# Redesigning a minibinder against dynein light chain, one residue at a time

The surface to cover here is a long, mixed one: an exposed strand, the helix running beside it, and a loop rich in aromatic and polar residues. It belongs to a decapod dynein light chain, a family well known for holding partner peptides as an extra strand along the edge of a sheet. These are in silico predictions of binding, drawn from a model's interface score, so the structures and outcomes below are all computed and none is measured.

Target, dynein light chain: MSSDRKAVVKNADMSEEMQQDAVDCATQAIEKFNIEKDIAAYIKKEFDKKYNPTWHCIVGRNFGSYVTHETKHFIYFYLGQVAILLFKSG

Starting binder, 68 residues: MKIKVIVEQYDETTLGFTIQRFDDDGNEIGPPLAQAAISVKPTEESRAKVEALGQEIAAEIIAREEAQ

On the target, the strand from Thr54 to Gly60 forms the middle of the site. The helix supplies Glu36, Lys37, Ala40, Ala41 and Lys44, and the loop supplies Arg61 to Tyr66. The binder meets them with two elements. Its third strand, residues 33 to 39, pairs with the target's strand through backbone hydrogen bonds at Leu33, Gln35, Ala37 and Ser39. Its helix, through Ile57, Glu60, Ile61 and Arg64, covers the loop. Tyr10 and Phe17, on the first two strands, add contacts with the target's Lys37 and Ile58.

Each round tries one mutation on the template, meaning the best design so far.

## 1. Alanine 36 to leucine

Ala36 sits mid-strand in the binder, its small side chain resting against the target's Ile58. The mutation keeps the position hydrophobic but makes it much bulkier.

With alanine 36 to leucine, the binder is expected to bind less tightly, so the template stayed as it was. The model could not place Leu36 with confidence, which leaves no new contacts to read. The likely reason is size: there may be little spare room beside Ile58.

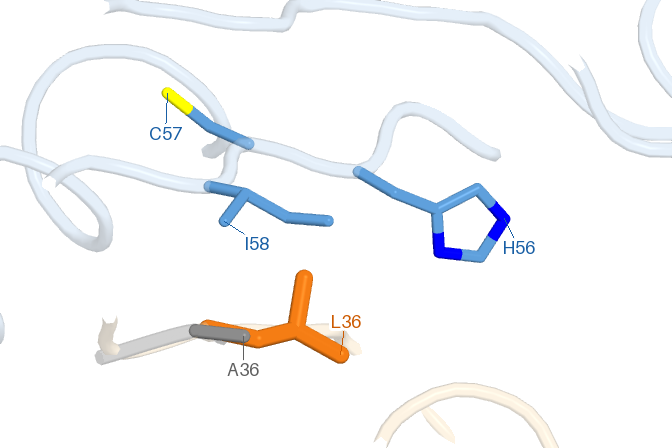
Alanine 36 to leucine, with the old side chain in gray, the new one in orange and the target's His56, Cys57 and Ile58 in blue. Here and below, any dashes link polar atoms that lie close in one sampled model; the text goes by what most predictions agree on, which may be fewer bonds.

## 2. Glutamate 60 to arginine

Glu60, on the binder's helix, packed against the target's Gly64 and Tyr66, and its side chain hydrogen-bonded to the backbone of Ser65 and Tyr66. Arginine reverses the charge and lengthens the side chain.

Glutamate 60 to arginine: a better binder, by prediction, and the new template. Arg60 lost those hydrogen bonds and kept only its packing on Tyr66. Around it, though, the binder's Leu53 and Ile57 both came to rest on Tyr66, and Ala37 gained contact with Lys44. Arginine often sits well against an aromatic ring, which may be part of the gain.

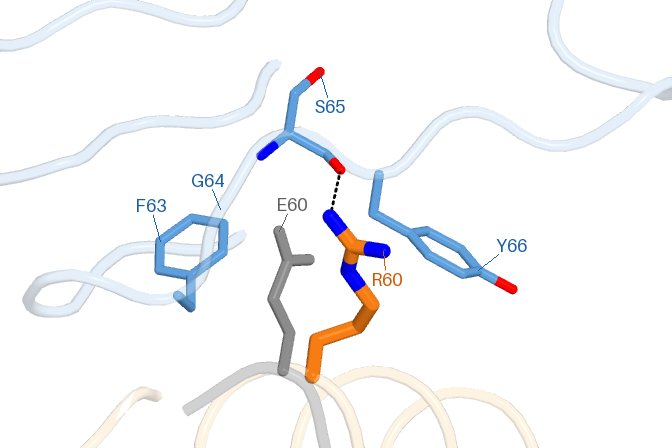
Glutamate 60 to arginine, shown with the target's Phe63, Gly64, Ser65 and Tyr66.

## 3. Alanine 36 to threonine

This round returned to Ala36, still packed on the target's Ile58. Threonine is smaller than leucine, brings a hydroxyl group, and is generally comfortable in a strand.

Judged against the template, the alanine 36 to threonine variant's predicted hold on the target is far looser, and the mutation was dropped. Thr36 had no reliable modelled position, so its contacts can't be described. Since threonine usually suits strands, the more likely problem is again the added bulk.

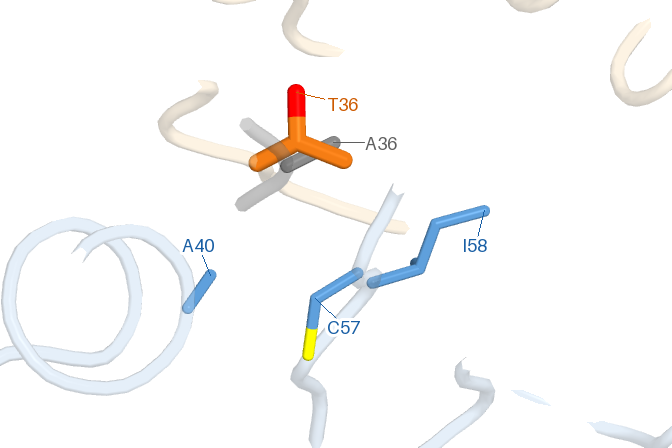
Alanine 36 to threonine, shown with the target's Ala40, Cys57 and Ile58.

## 4. Leucine 33 to isoleucine

Leu33 opens the binder's pairing strand. Its listed contact was a hydrogen bond between its backbone and that of the target's Arg61, with nothing from the side chain. Isoleucine is the same size, but branches closer to the backbone.

For the leucine 33 to isoleucine variant, the predicted binding affinity improves, and it became the template. The backbone bond to Arg61 remained. Next door, the binder's Ala34 gained packing on Phe63, while Ile57 lost its contact with Ile58 and Arg64 lost its contact with Gly64. That mixed exchange doesn't settle the matter; isoleucine's general preference for strands may have helped.

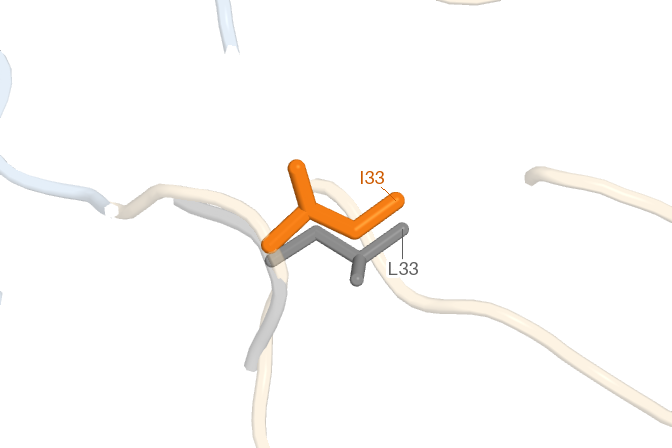
Leucine 33 to isoleucine, with no target residue close enough to be drawn.

## 5. Alanine 36 to leucine, on the current template

The mutation from round 1 came back, now with Arg60 and Ile33 in place. Ala36 still packed on the target's Ile58.

With alanine 36 to leucine, the binder is expected to bind much less tightly than this template, which was kept. Leu36 once more lacked a trustworthy placement. The two changes made since round 1 evidently did not make leucine acceptable, which fits the idea that the space is tight.

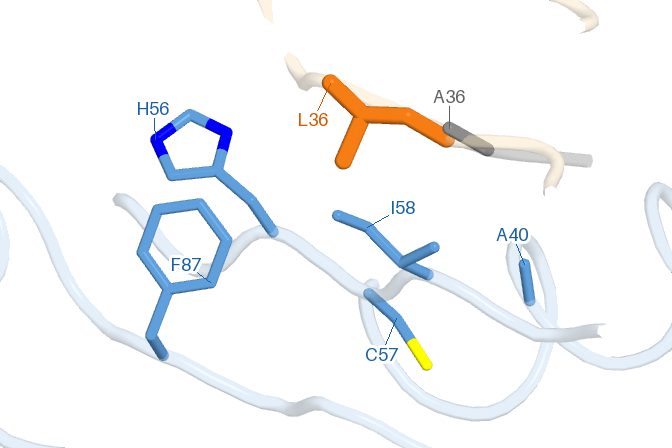
Alanine 36 to leucine on the newer template, shown with the target's Ala40, His56, Cys57, Ile58 and Phe87.

## 6. Alanine 34 to tryptophan

Ala34, near the start of the pairing strand, had recently picked up contact with the target's Phe63. Tryptophan offers a large aromatic surface where there had been a single methyl group.

Alanine 34 to tryptophan: a much worse binder, according to the model, and not carried forward. Trp34 could not be positioned dependably. An aromatic partner for Phe63 sounds attractive, but this much extra volume probably can't be absorbed so close to the paired strands.

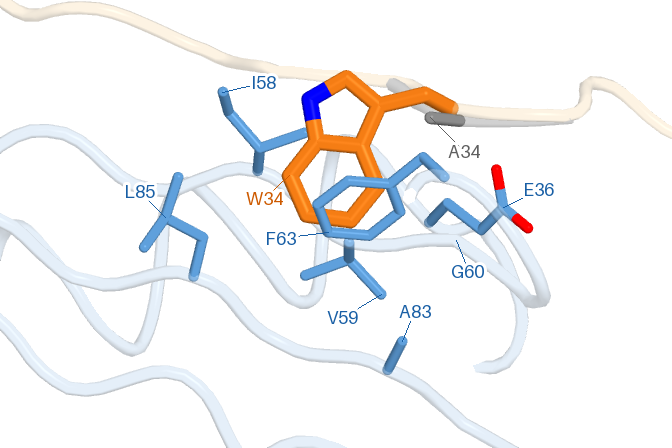
Alanine 34 to tryptophan, the variant laid onto the earlier design's pose, with the target's Glu36, Ile58, Val59, Gly60, Phe63, Ala83 and Leu85.

## 7. Glutamine 35 to leucine

Gln35 did several jobs. Its backbone paired with that of the target's Val59, while its side chain packed on Glu36 and Lys37 and hydrogen-bonded to the backbone of Lys37. Leucine is of similar size but can't form that last bond.

Judged against the template, the glutamine 35 to leucine variant's hold is predicted to be far looser, so glutamine stayed. Leu35 kept the packing on Glu36 and Lys37 and the backbone pairing with Val59. What disappeared was the side-chain hydrogen bond, and its loss is the likely cause.

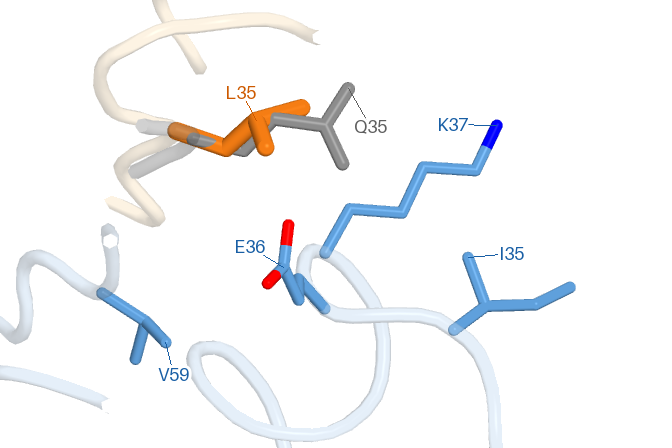
Glutamine 35 to leucine, shown with the target's Ile35, Glu36, Lys37 and Val59.

## 8. Alanine 36 to proline

Ala36 was tested again, with its contact to the target's Ile58 unchanged. Proline is compact, but its ring stiffens the backbone.

For the alanine 36 to proline variant, the predicted binding affinity declines sharply, and the template was retained. Pro36 had no dependable pose. Like leucine and threonine it is bulkier than alanine, and proline also tends to disrupt strands, so it may have suffered on both counts.

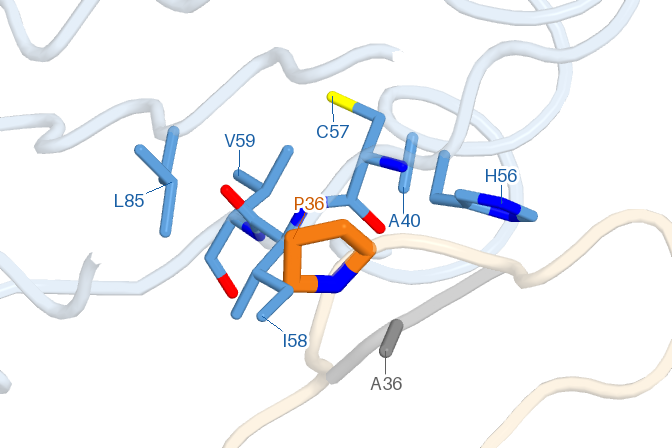
Alanine 36 to proline, the variant laid onto the earlier design's pose, with the target's Ala40, His56, Cys57, Ile58, Val59 and Leu85.

## 9. Alanine 37 to glutamate

Ala37 packed on the target's Ala40, Ala41 and Lys44, and its backbone paired with that of Cys57. With Lys44 nearby, a glutamate might hope for a salt bridge.

With alanine 37 to glutamate, the binder is expected to bind much less tightly, and the mutation was rejected. No confident position emerged for Glu37, and so no salt bridge could be claimed. A longer, charged side chain is probably a poor match for a spot lined by two alanines, even with a lysine close by.

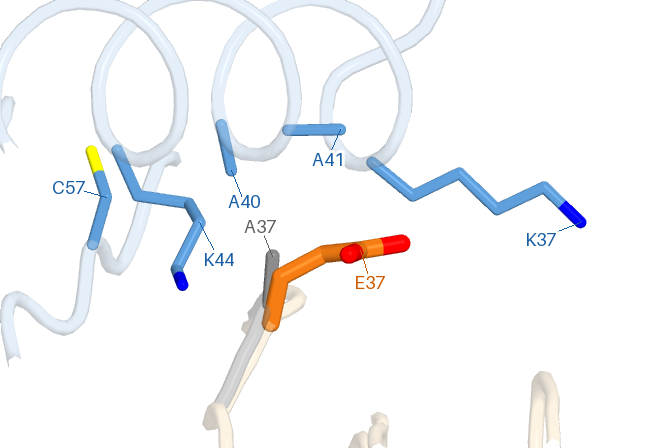
Alanine 37 to glutamate, shown with the target's Lys37, Ala40, Ala41, Lys44 and Cys57.

## 10. Tyrosine 10 to isoleucine

Tyr10, on the binder's first strand, packed on the target's Lys37 at the helix side of the site. Isoleucine is hydrophobic too, but shorter, and has neither ring nor hydroxyl.

Tyrosine 10 to isoleucine: a worse binder, as predicted by the model, so tyrosine remained. Ile10 made no lasting contact with the target. It is probably too small to replace what the aromatic ring did against Lys37.

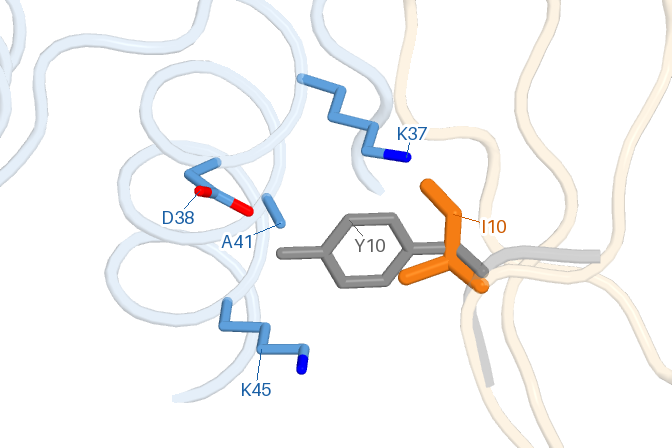
Tyrosine 10 to isoleucine, shown with the target's Lys37, Asp38, Ala41 and Lys45.

## 11. Phenylalanine 17 to glutamine

Phe17, on the second strand, packed on the target's Ile58, the same residue that Ala36 touches. Glutamine swaps a greasy ring for a polar amide.

Judged against the template, the phenylalanine 17 to glutamine variant's hold on the target is expected to be far looser, and the template did not change. Gln17 was not confidently placed. A polar group is likely a poor substitute for an aromatic one against isoleucine.

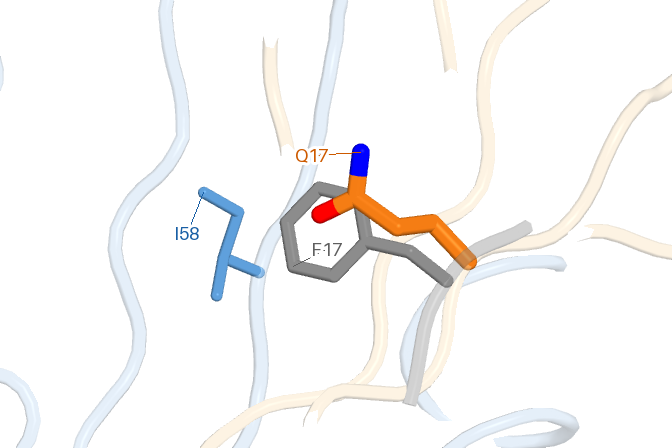
Phenylalanine 17 to glutamine, shown with the target's Ile58.

## 12. Arginine 64 to leucine

Arg64, toward the end of the binder's helix, packed on the target's Asn62 and hydrogen-bonded to it. Leucine removes both the charge and the hydrogen-bonding ability.

For the arginine 64 to leucine variant, the predicted binding affinity declines sharply, and arginine was kept. Leu64 lost Asn62 altogether and made only slight contact with Gly64. A polar loop residue such as Asn62 probably needs a polar partner here.

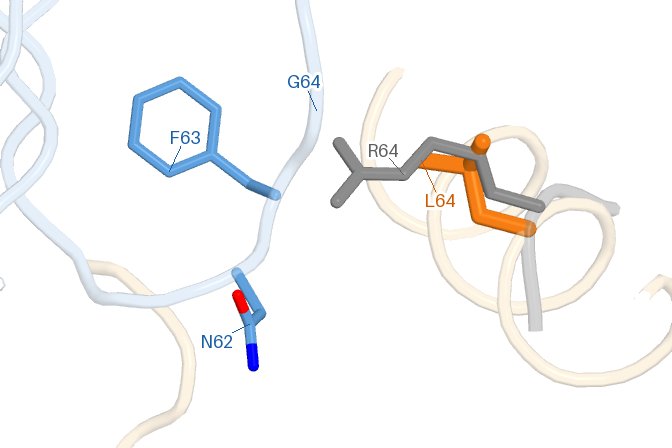
Arginine 64 to leucine, shown with the target's Asn62, Phe63 and Gly64.

## 13. Leucine 53 to tyrosine

Leu53, near the start of the binder's helix, had packed on the target's Tyr66 since round 2. Tyrosine reaches farther and adds both a ring and a hydroxyl.

With leucine 53 to tyrosine, the binder is expected to bind more tightly, and this variant became the template. Tyr53 packed on Ile58, Tyr66, Thr68 and Phe87, and its side chain hydrogen-bonded to the backbone of Tyr66. The binder's Glu56 gave up a hydrogen bond to Tyr66 in return. The wider reach of the aromatic side chain probably outweighed that loss.

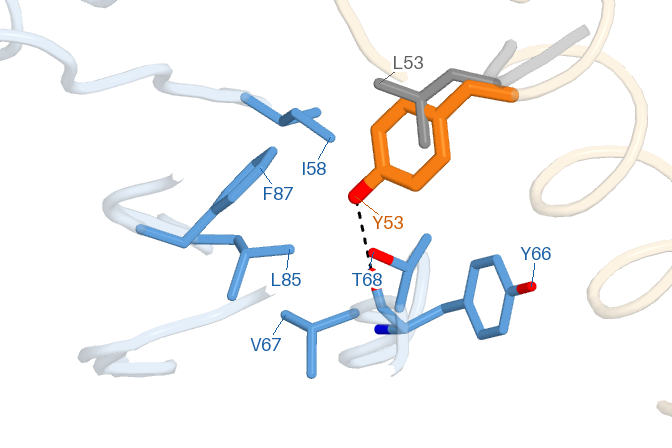
Leucine 53 to tyrosine, shown with the target's Ile58, Tyr66, Val67, Thr68, Leu85 and Phe87.

## 14. Isoleucine 61 to leucine

Ile61, on the helix, packed on the target's Phe63. Leucine has the same atoms arranged differently, making this about as gentle as a mutation gets.

Isoleucine 61 to leucine: a much worse binder in the model's prediction, and it went no further. Leu61 still packed on Phe63, so the contacts don't explain the size of the drop. A difference in how the two shapes fit is possible, but unproven.

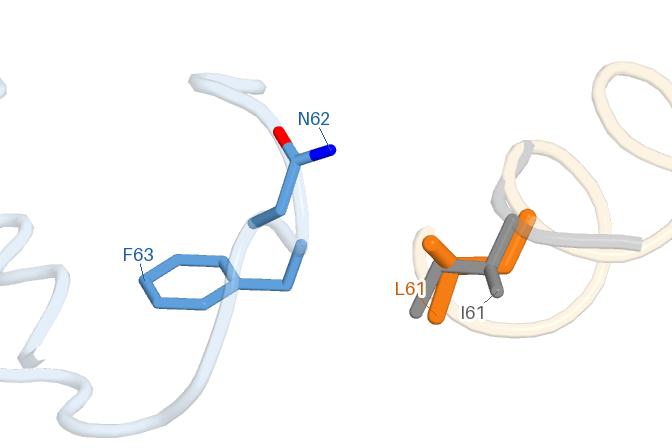
Isoleucine 61 to leucine, shown with the target's Asn62 and Phe63.

## 15. Isoleucine 38 to methionine

Ile38, near the end of the pairing strand, packed on the target's His56. Methionine is also hydrophobic, but longer and more flexible.

Judged against the template, the isoleucine 38 to methionine variant's hold is predicted to be looser, so isoleucine stayed. Met38 still packed on His56. The losses came at the binder's Tyr10, which no longer hydrogen-bonded to Asp38 or packed on Ala41. Methionine's flexibility may have unsettled the neighborhood, though that is only a guess.

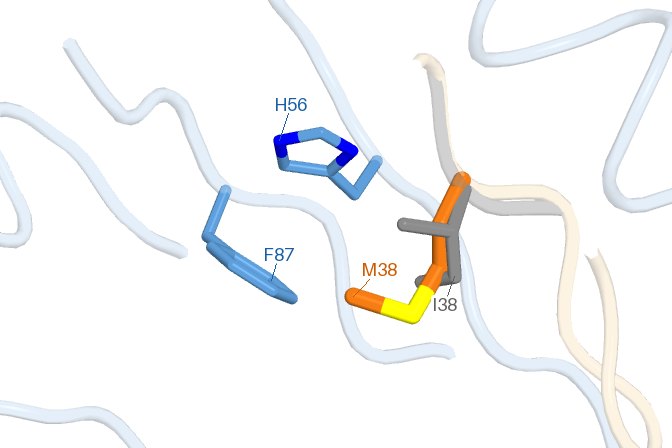
Isoleucine 38 to methionine, shown with the target's His56 and Phe87.

## 16. Isoleucine 57 to tyrosine

Ile57, one helical turn past Tyr53, packed on the target's Tyr66. The mutation offers a second tyrosine to the same region.

For the isoleucine 57 to tyrosine variant, the predicted binding affinity declines, and the template was kept. This happened despite many new contacts: Tyr57 packed on Ile58, Phe63, Gly64, Ser65, Tyr66 and Leu85, and hydrogen-bonded to the backbone of Gly64 and Tyr66. The one listed loss was the binder's Arg64 packing on Asn62. The contacts alone don't account for the result; fitting in the larger ring may carry a cost they don't show.

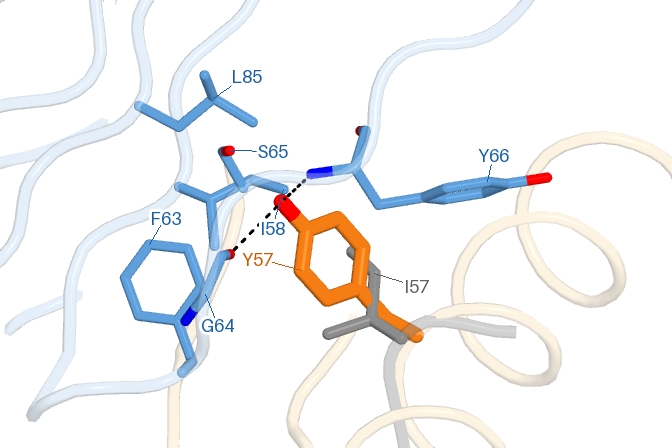
Isoleucine 57 to tyrosine, shown with the target's Ile58, Phe63, Gly64, Ser65, Tyr66 and Leu85.

## The design that came out ahead

The best design is the round 13 variant, which carries arginine 60, isoleucine 33 and tyrosine 53. It is predicted to bind far better than the starting binder, with a confidently modelled interface.

Final binder: MKIKVIVEQYDETTLGFTIQRFDDDGNEIGPPIAQAAISVKPTEESRAKVEAYGQEIAARIIAREEAQ

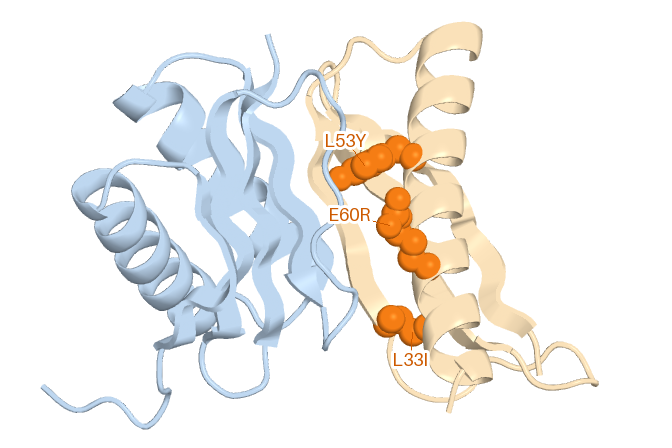
The whole final complex, target in pale blue and binder in pale orange, with the side chains that differ from the start as orange spheres.

## What this target wants from a binder

The predictions favor a strand laid along the target's Cys57 to Arg61, with small side chains where it runs closest. Alanine is the safest choice at 36, where leucine, threonine and proline all fared worse, and at 34 and 37, where tryptophan and glutamate did. Position 35 wants a glutamine that can hydrogen-bond to the backbone of Lys37; hydrophobic packing alone was not enough. Isoleucine is favored at 33 and 38, though the contacts explain neither preference fully.

Around that strand, aromatic residues suit position 10, against Lys37, and position 17, against Ile58. On the helix, the predictions favor tyrosine at 53, reaching Tyr66 and Phe87, arginine at 60 beside Tyr66, and arginine at 64 for the polar Asn62. Isoleucine is preferred at 57 and 61, for reasons that remain unclear. The final model also shows salt bridges from the binder's Glu8 to Lys37 and from its Asp11 to Lys45; neither was tested by mutation, but both match acid to base and seem worth keeping.

What to avoid is bulk or charge in the alanine positions of the strand, and greasy replacements for Gln35 and Arg64, whose side chains hydrogen-bond to the target. Nor should a longer list of contacts be taken as proof of a better binder: tyrosine helped at 53 and hurt at 57, although it gained contacts at both.